The target is a bacterial protein containing a DUF4440 domain. The site in question spans a stretch of helix, parts of several strands, the nearby loops and the C-terminal tail.

Target sequence: MEPCLDTDPALLDVLETLRRLEPIFHRPEQGTRREDFERMTEADFWEVGASGQRYSRNYVLGVLDARHGHIGDAFWQTSDFRCQAIAPDNYLLTYTLAQSTRTTRRATIWRRTADGWKIVYHQGTVVAAT

The binder is an antibody Fv, which starts as: VH: QVQLQESGPGLVKPSETLSLTCTVSGFSLHNYYDHWVRQAPGKGLEWLGVINDKRRTYYNTPFTSRLTISVDTSKNQFSLKLSSVTAADTAVYYCARAVDNTFQHWGQGTLVTVSS VL: EIVLTQSPDFQSVTPKEKVTITCRASQAVYDELHWYQQKPDQSPKLLIKHASTLQSGIPSRFSGSGSGTDFTLTINSLEAEDAATYYCQQIYSSLITFGQGTKLEIK

Predicted complex (target, then binder):
Amino acid sequence: MEPCLDTDPALLDVLETLRRLEPIFHRPEQGTRREDFERMTEADFWEVGASGQRYSRNYVLGVLDARHGHIGDAFWQTSDFRCQAIAPDNYLLTYTLAQSTRTTRRATIWRRTADGWKIVYHQGTVVAAT
Amino acid sequence: QVQLQESGPGLVKPSETLSLTCTVSGFSLHNYYDHWVRQAPGKGLEWLGVINDKRRTYYNTPFTSRLTISVDTSKNQFSLKLSSVTAADTAVYYCARAVDNTFQHWGQGTLVTVSS
Amino acid sequence: EIVLTQSPDFQSVTPKEKVTITCRASQAVYDELHWYQQKPDQSPKLLIKHASTLQSGIPSRFSGSGSGTDFTLTINSLEAEDAATYYCQQIYSSLITFGQGTKLEIK
């Protein structure tokens, strides 16, 4: 049984803002240098990759910096966005990401701060063949 | 358990089209990603392309003009056609199914020789 | 295109020795670097996924490490059955590439 993925009408402006920032780290207009990614992430940010491996903020920033501005897989499509408020200024954004060689479900916890929107946590999960 | 088996002619004449089929047991309808890889005698592995359940394909750059990968879900098969072959296309051809971006299931491979 | 360069191309090895094979990527590939073993006249077999995770059913003498652009496959106590060609693979880019291979033979 599939879920209903409607976003509360009161959150549609937040959804539109956050949708434009996703998928995280794949939008060169957001900047391509380490300091750009630092601005997008909280100090205690971490993530779970779609394979289940856990990555610290420092590891993620180091890998993104070692790209030297190159975006890896440019073929992606997002769908099924839903935004939920989970605490004041904290939002859970969920969506589907189709890439060249796999499809994943993504969850990002975003925080609205005085310095802009920052990522608190990200998780991917591979969609299995059925 | 997913299993893959390549089939097709082992000998193809130059300038003709190489055509292979991979039969998949352990059938899946959704979210599958199936690849073709080849290996010339004594050489390394060369990725050819991928197809998914929505028939989206991506081909390795040297093959974009000659390669077609297709899927027939009614037969649990996906296929490779490589046109205008030369002796350089002589290789063992493998099909593979990816699980989380890793090629966990491989066919046994089939040698295709391009010879006049 | 992301080029993967393995070293060495070939190594003659003695059972029970530690063997190290390296793979260097021309760009960072995150955790999308995988290792395959291919024995003569056989299909490739996945050994290590996502740089360091041992695939189910693979002996614990195999391990993977590395990050960024520099990755290593280690066989801690070589067995005679480990004579094979080893390939690294990246799938970070939609243009999937393999290293040129490292062939291990028994002395």

Binder residues are labelled VH or VL, and all others are the target's. Numbering runs sequentially along each chain, without an antibody scheme. Every structure and binding outcome here is computed, not measured. Each trial makes one edit to the working design, meaning the best so far.

Trial 1 is VL Ala28→Ser, in CDR-L1, where the alanine rests against Val63 and Ala66 on the target's helix. The predicted call: worse. The variant cannot be placed on the target with confidence, so its contacts are unknown. A hydroxyl is probably a poor match for this small nonpolar patch.

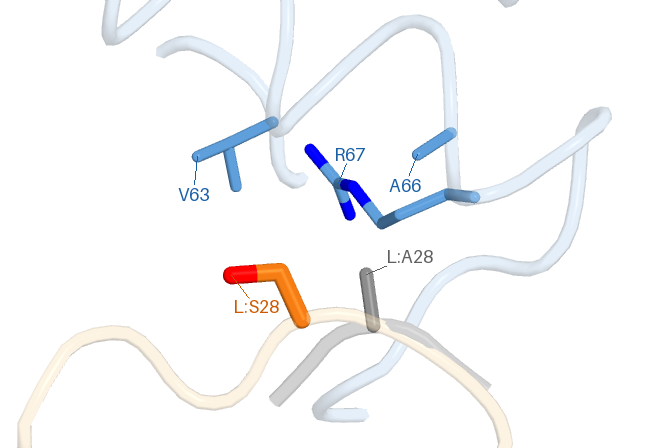
VL Ala28→Ser beside Val63, Ala66 and Arg67, with the old side chain in gray, the new one in orange and target residues in blue. Only one of the repeated predictions is pictured each time, with dashes for its possible hydrogen bonds; some don't hold up in repeat predictions, and the text doesn't count them.

Trial 2 brings VH Tyr58→Gly, removing a CDR-H2 ring that lies against Phe75. Predicted affinity for the target worsens, and no reliable pose emerges. Glycine leaves no side chain to meet Phe75 and may also loosen the local backbone.

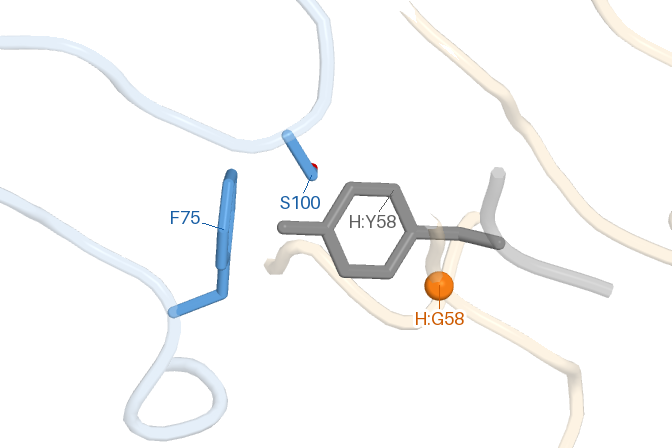
VH Tyr58→Gly, with target Phe75 and Ser100.

Trial 3 is VH His30→Thr, in CDR-H1, where the histidine's backbone hydrogen-bonds to that of Thr130, the target's last residue. This variant is predicted to lose affinity. Its placement is uncertain, and a backbone contact alone doesn't explain a side-chain preference. Perhaps the branched threonine favors a different loop shape.

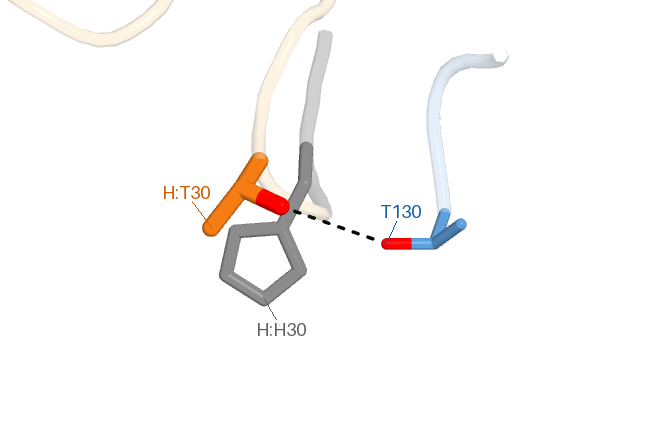
VH His30→Thr, with target Thr130.

Trial 4 examines VH Leu29→Pro, next door, where the leucine also makes a backbone-to-backbone hydrogen bond with Thr130. Modelled binding is diminished, with no dependable structure to inspect. Proline restricts the backbone and lacks an amide hydrogen, either of which could upset the pairing with the tail.

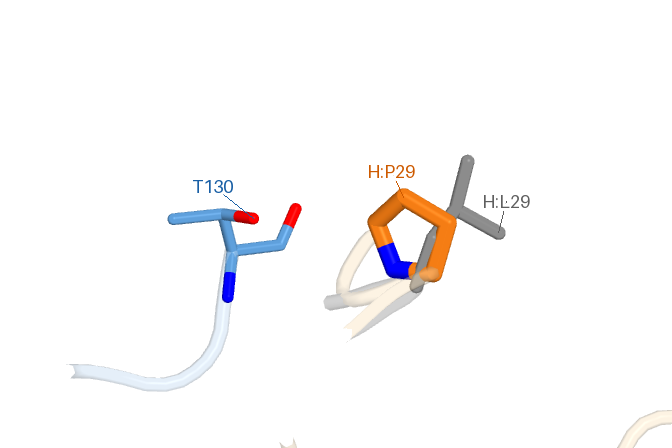
VH Leu29→Pro, with target Thr130.

Trial 5, VH Leu29→Ser, replaces the same partner of Thr130. After this edit, the binder is expected to hold on about as tightly as the working design, which stays as it is. Serine keeps the backbone bond and adds a hydrogen bond to Thr130's main chain. Backbone geometry seems to matter more here than a greasy side chain.

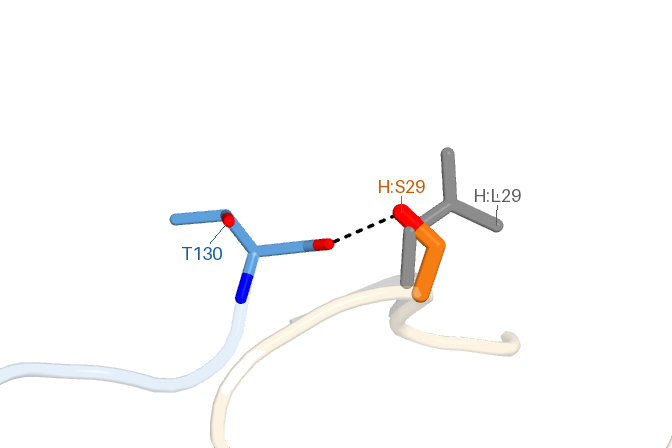
VH Leu29→Ser, with target Thr130.

Trial 6 moves to CDR-H3 with VH Asn101→Lys. The asparagine hydrogen-bonds to the target's Thr101 and leans on Arg102. The computed call: far worse. The bound arrangement is unresolved, but a long, positively charged side chain beside Arg102 plausibly brings both repulsion and crowding.

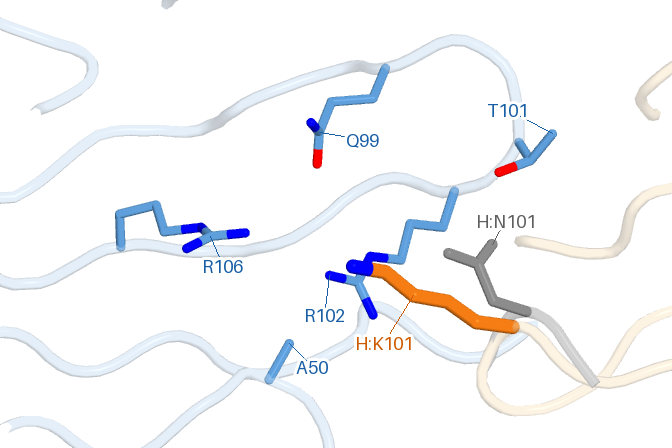
VH Asn101→Lys laid onto the earlier design's pose, with target residues including Thr101, Arg102 and Arg106.

Trial 7 is VL His50→Lys, in CDR-L2. The histidine sits against Ser51 and makes a backbone hydrogen bond to Gln53. Predicted affinity falls sharply, and the model settles on no clear pose. A flexible, charged lysine may be unable to reproduce the compact ring's fit against Ser51.

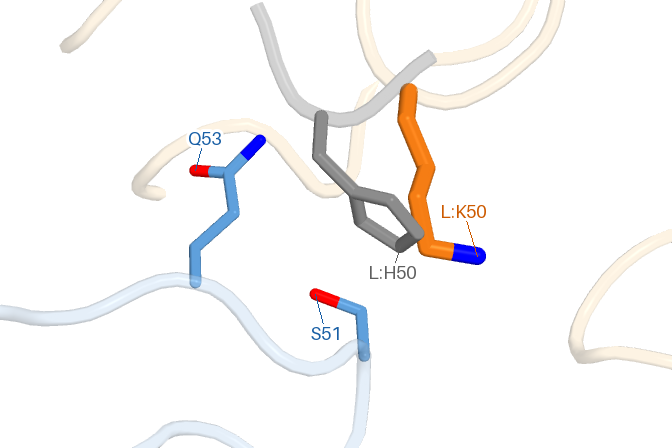
VL His50→Lys, with target Ser51 and Gln53.

Trial 8, VH Asn31→Gln, lengthens a CDR-H1 side chain that touches Val127 in the tail. The variant loses a great deal of predicted affinity. Its contacts can't be read reliably, but since the amide is retained, the extra methylene likely makes it too long for the space.

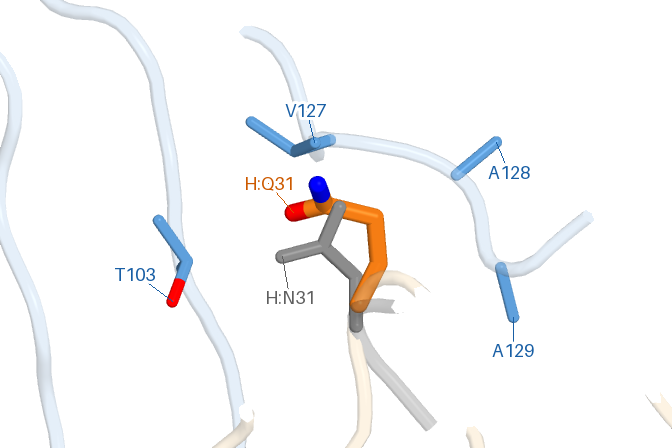
VH Asn31→Gln, with target Thr103, Val127, Ala128 and Ala129.

Trial 9 looks at VH Val50→His, in CDR-H2, where the valine only grazes the target's Ser100. Computed binding is weakened, and the complex is too uncertain to interpret. So faint a contact explains little, though a larger, polar ring could crowd the target's loop or the binder's own neighboring residues.

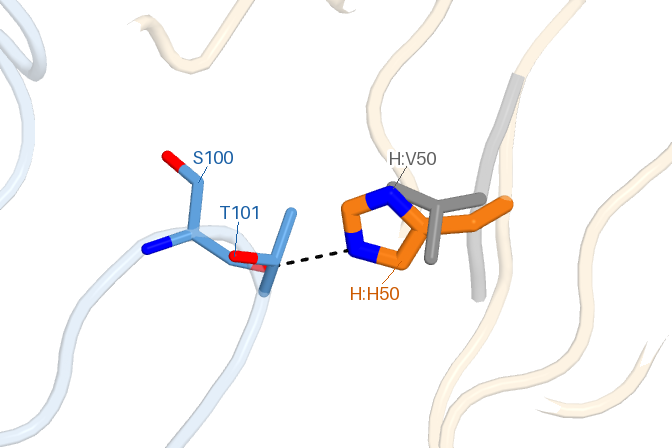
VH Val50→His, with target Ser100 and Thr101.

Trial 10 is VH Tyr33→Trp. This CDR-H1 tyrosine lies along the target's Ser100, Thr101 and Arg102 and hydrogen-bonds to Thr103. After the edit, the binder is predicted to hold on far more loosely than the working design. No trustworthy pose results. Tryptophan's double ring is probably too bulky to sit against this loop.

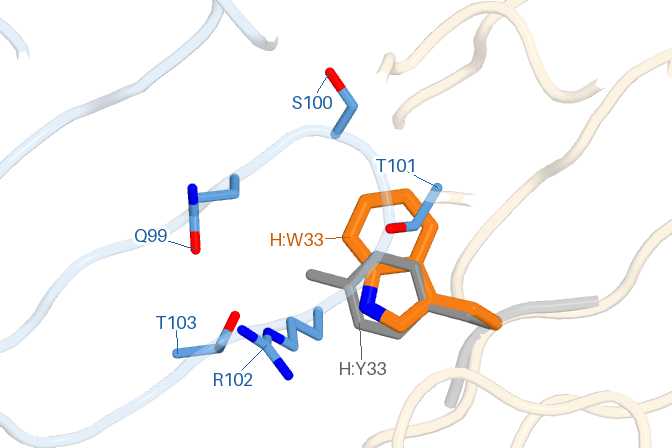
VH Tyr33→Trp laid onto the earlier design's pose, with target Gln99 through Thr103.

Trial 11 is VH Tyr32→Val, at a CDR-H1 position that just brushes Ala129. The predicted call: better, so the edit joins the working design. Valine touches Ala129 only lightly too, and the contacts don't explain the gain. The smaller residue may help the loop settle into a suitable shape.

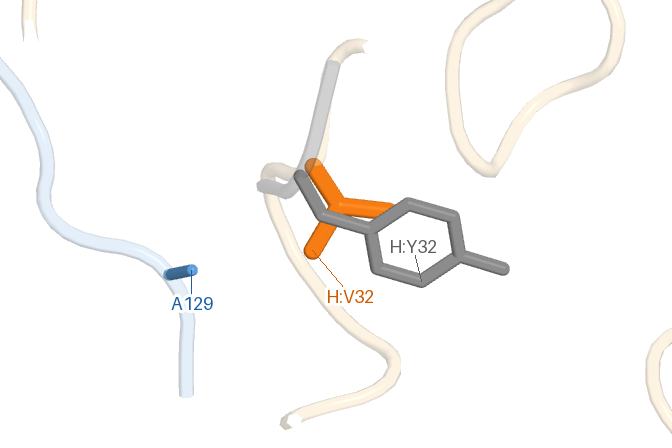
VH Tyr32→Val, with target Ala129.

Trial 12 brings VH Asn101→Asp, replacing the asparagine that bonds to the target's Thr101 and rests on Arg102. Predicted affinity improves greatly, and the edit is carried forward alongside VH Val32. The aspartate still lies against Arg102 and now forms a salt bridge with it, while its backbone hydrogen-bonds to that of Thr101.

Nearby, VH Tyr33 and VH His35 gain hydrogen bonds to the backbones of Arg102 and Ser100, respectively, and VH Ala98 meets Thr101. VH Asp100 gives up its own bridge to Arg102 and a bond to Ser51, and VH Tyr58 leaves Ser100. The likely benefit is a negative charge placed beside the arginine with almost no change in size, which also fits the poor result with lysine.

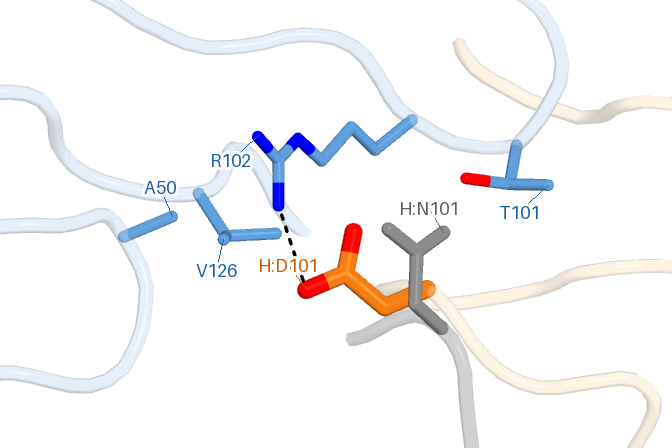
VH Asn101→Asp, with target Ala50, Thr101, Arg102 and Val126.

Trial 13 is VH Tyr33→His. In the working design, the tyrosine covers Gln99 through Arg102 and hydrogen-bonds to Thr103 and the backbone of Arg102. This variant gains predicted affinity and becomes the working design. Histidine stays against Ser100, Thr101 and Arg102, and bonds to the backbone of Thr103.

Elsewhere, VH Asn31 gains a hydrogen bond to the backbone of Ala128, and VH Asn52 gains bonds to Gln77 and the backbone of Gln99, while VH Leu29 loses its backbone bond with Thr130. A smaller ring may let the neighboring residues seat better, consistent with tryptophan being too large.

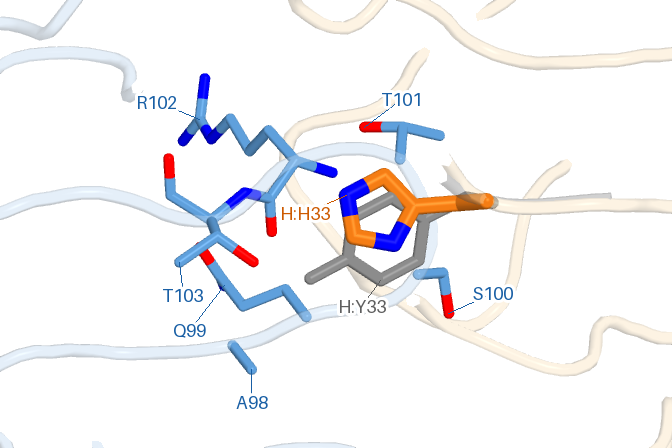
VH Tyr33→His, with target Ala98 through Thr103.

Trial 14 examines VH Phe103→Arg, in CDR-H3, where the phenylalanine scarcely reaches the target's Thr101. Modelled binding is greatly diminished. The arginine finds no lasting contact with the target, VH His35 loses its hold on Ser100, and VH Asn52 loses its bond to Gln77. New contacts from VH Tyr58 to Gln99 and Ser100, and from VL Tyr92 to Gly72, don't compensate. The phenylalanine probably supports the binder from within, where a charge is hard to accommodate.

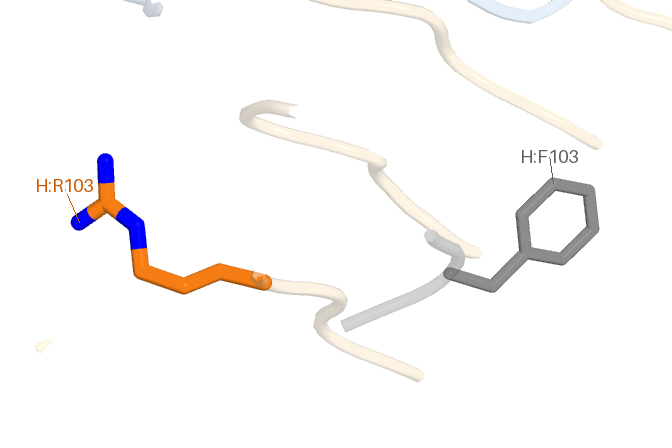
VH Phe103→Arg with the old binder laid onto the new pose, and no target residue near enough to draw.

Trial 15 is VH Tyr58→Asn. The tyrosine now both rests on Phe75 and hydrogen-bonds to Gln77. After the edit, the binder is expected to hold on about as tightly as the working design, so the tyrosine stays. Asparagine keeps the Phe75 contact but not the Gln77 bond. VH His33 gains a bond to the backbone of Gln99, while VH His35, VH Asp101 and VL Ser94 shed some contact. Set beside the glycine result, from an earlier working design, this suggests that the side chain should reach Phe75 but need not be aromatic.

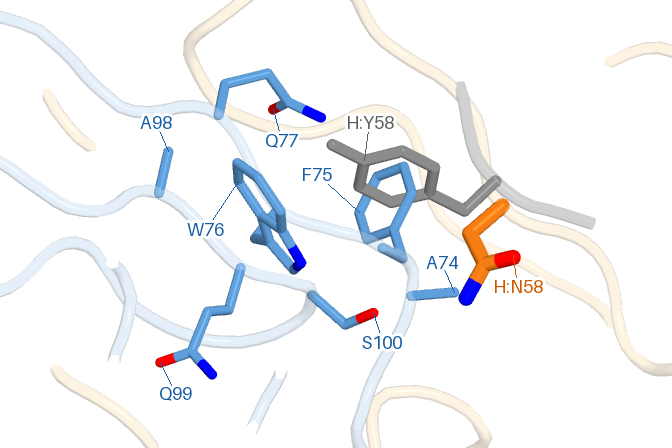
VH Tyr58→Asn, with target residues including Phe75, Gln77, Gln99 and Ser100.

The best design overall is the one from trial 13, carrying VH Tyr32→Val, VH Tyr33→His and VH Asn101→Asp. It is predicted to bind far better than the start, and its interface is modelled with confidence.

Final sequence: VH: QVQLQESGPGLVKPSETLSLTCTVSGFSLHNVHDHWVRQAPGKGLEWLGVINDKRRTYYNTPFTSRLTISVDTSKNQFSLKLSSVTAADTAVYYCARAVDDTFQHWGQGTLVTVSS VL: EIVLTQSPDFQSVTPKEKVTITCRASQAVYDELHWYQQKPDQSPKLLIKHASTLQSGIPSRFSGSGSGTDFTLTINSLEAEDAATYYCQQIYSSLITFGQGTKLEIK

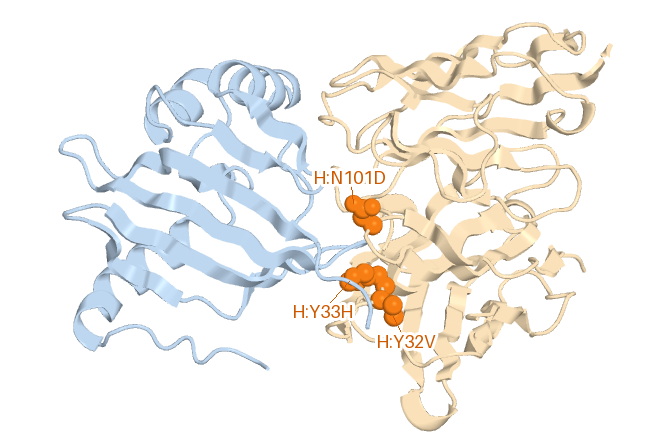
The whole final complex, with the target in pale blue, the binder in pale orange and the side chains that differ from the start as orange spheres.

So what does this target want? The predictions favor a close fit around its loop from Ser100 to Arg102. That means a short acidic side chain at VH 101, joining VL Glu32 in pairing with Arg102, and a compact ring at VH 33, where histidine beats tyrosine and tryptophan does far worse. Along the tail, they favor keeping VH His30 and the short amide of VH Asn31, with valine preferred to tyrosine at VH 32. Elsewhere they favor a small nonpolar residue at VL 28 against the helix, histidine at VL 50 against Ser51, and a side chain at VH 58 that reaches Phe75.

They disfavor lysine at VH 101 or VL 50, extra bulk at VH 31 or VH 33, glycine at VH 58, and proline at VH 29, although serine is tolerated there. They also favor keeping the hydrophobic VH Val50 and VH Phe103, where histidine and arginine, respectively, cost predicted affinity despite there being little direct contact to lose.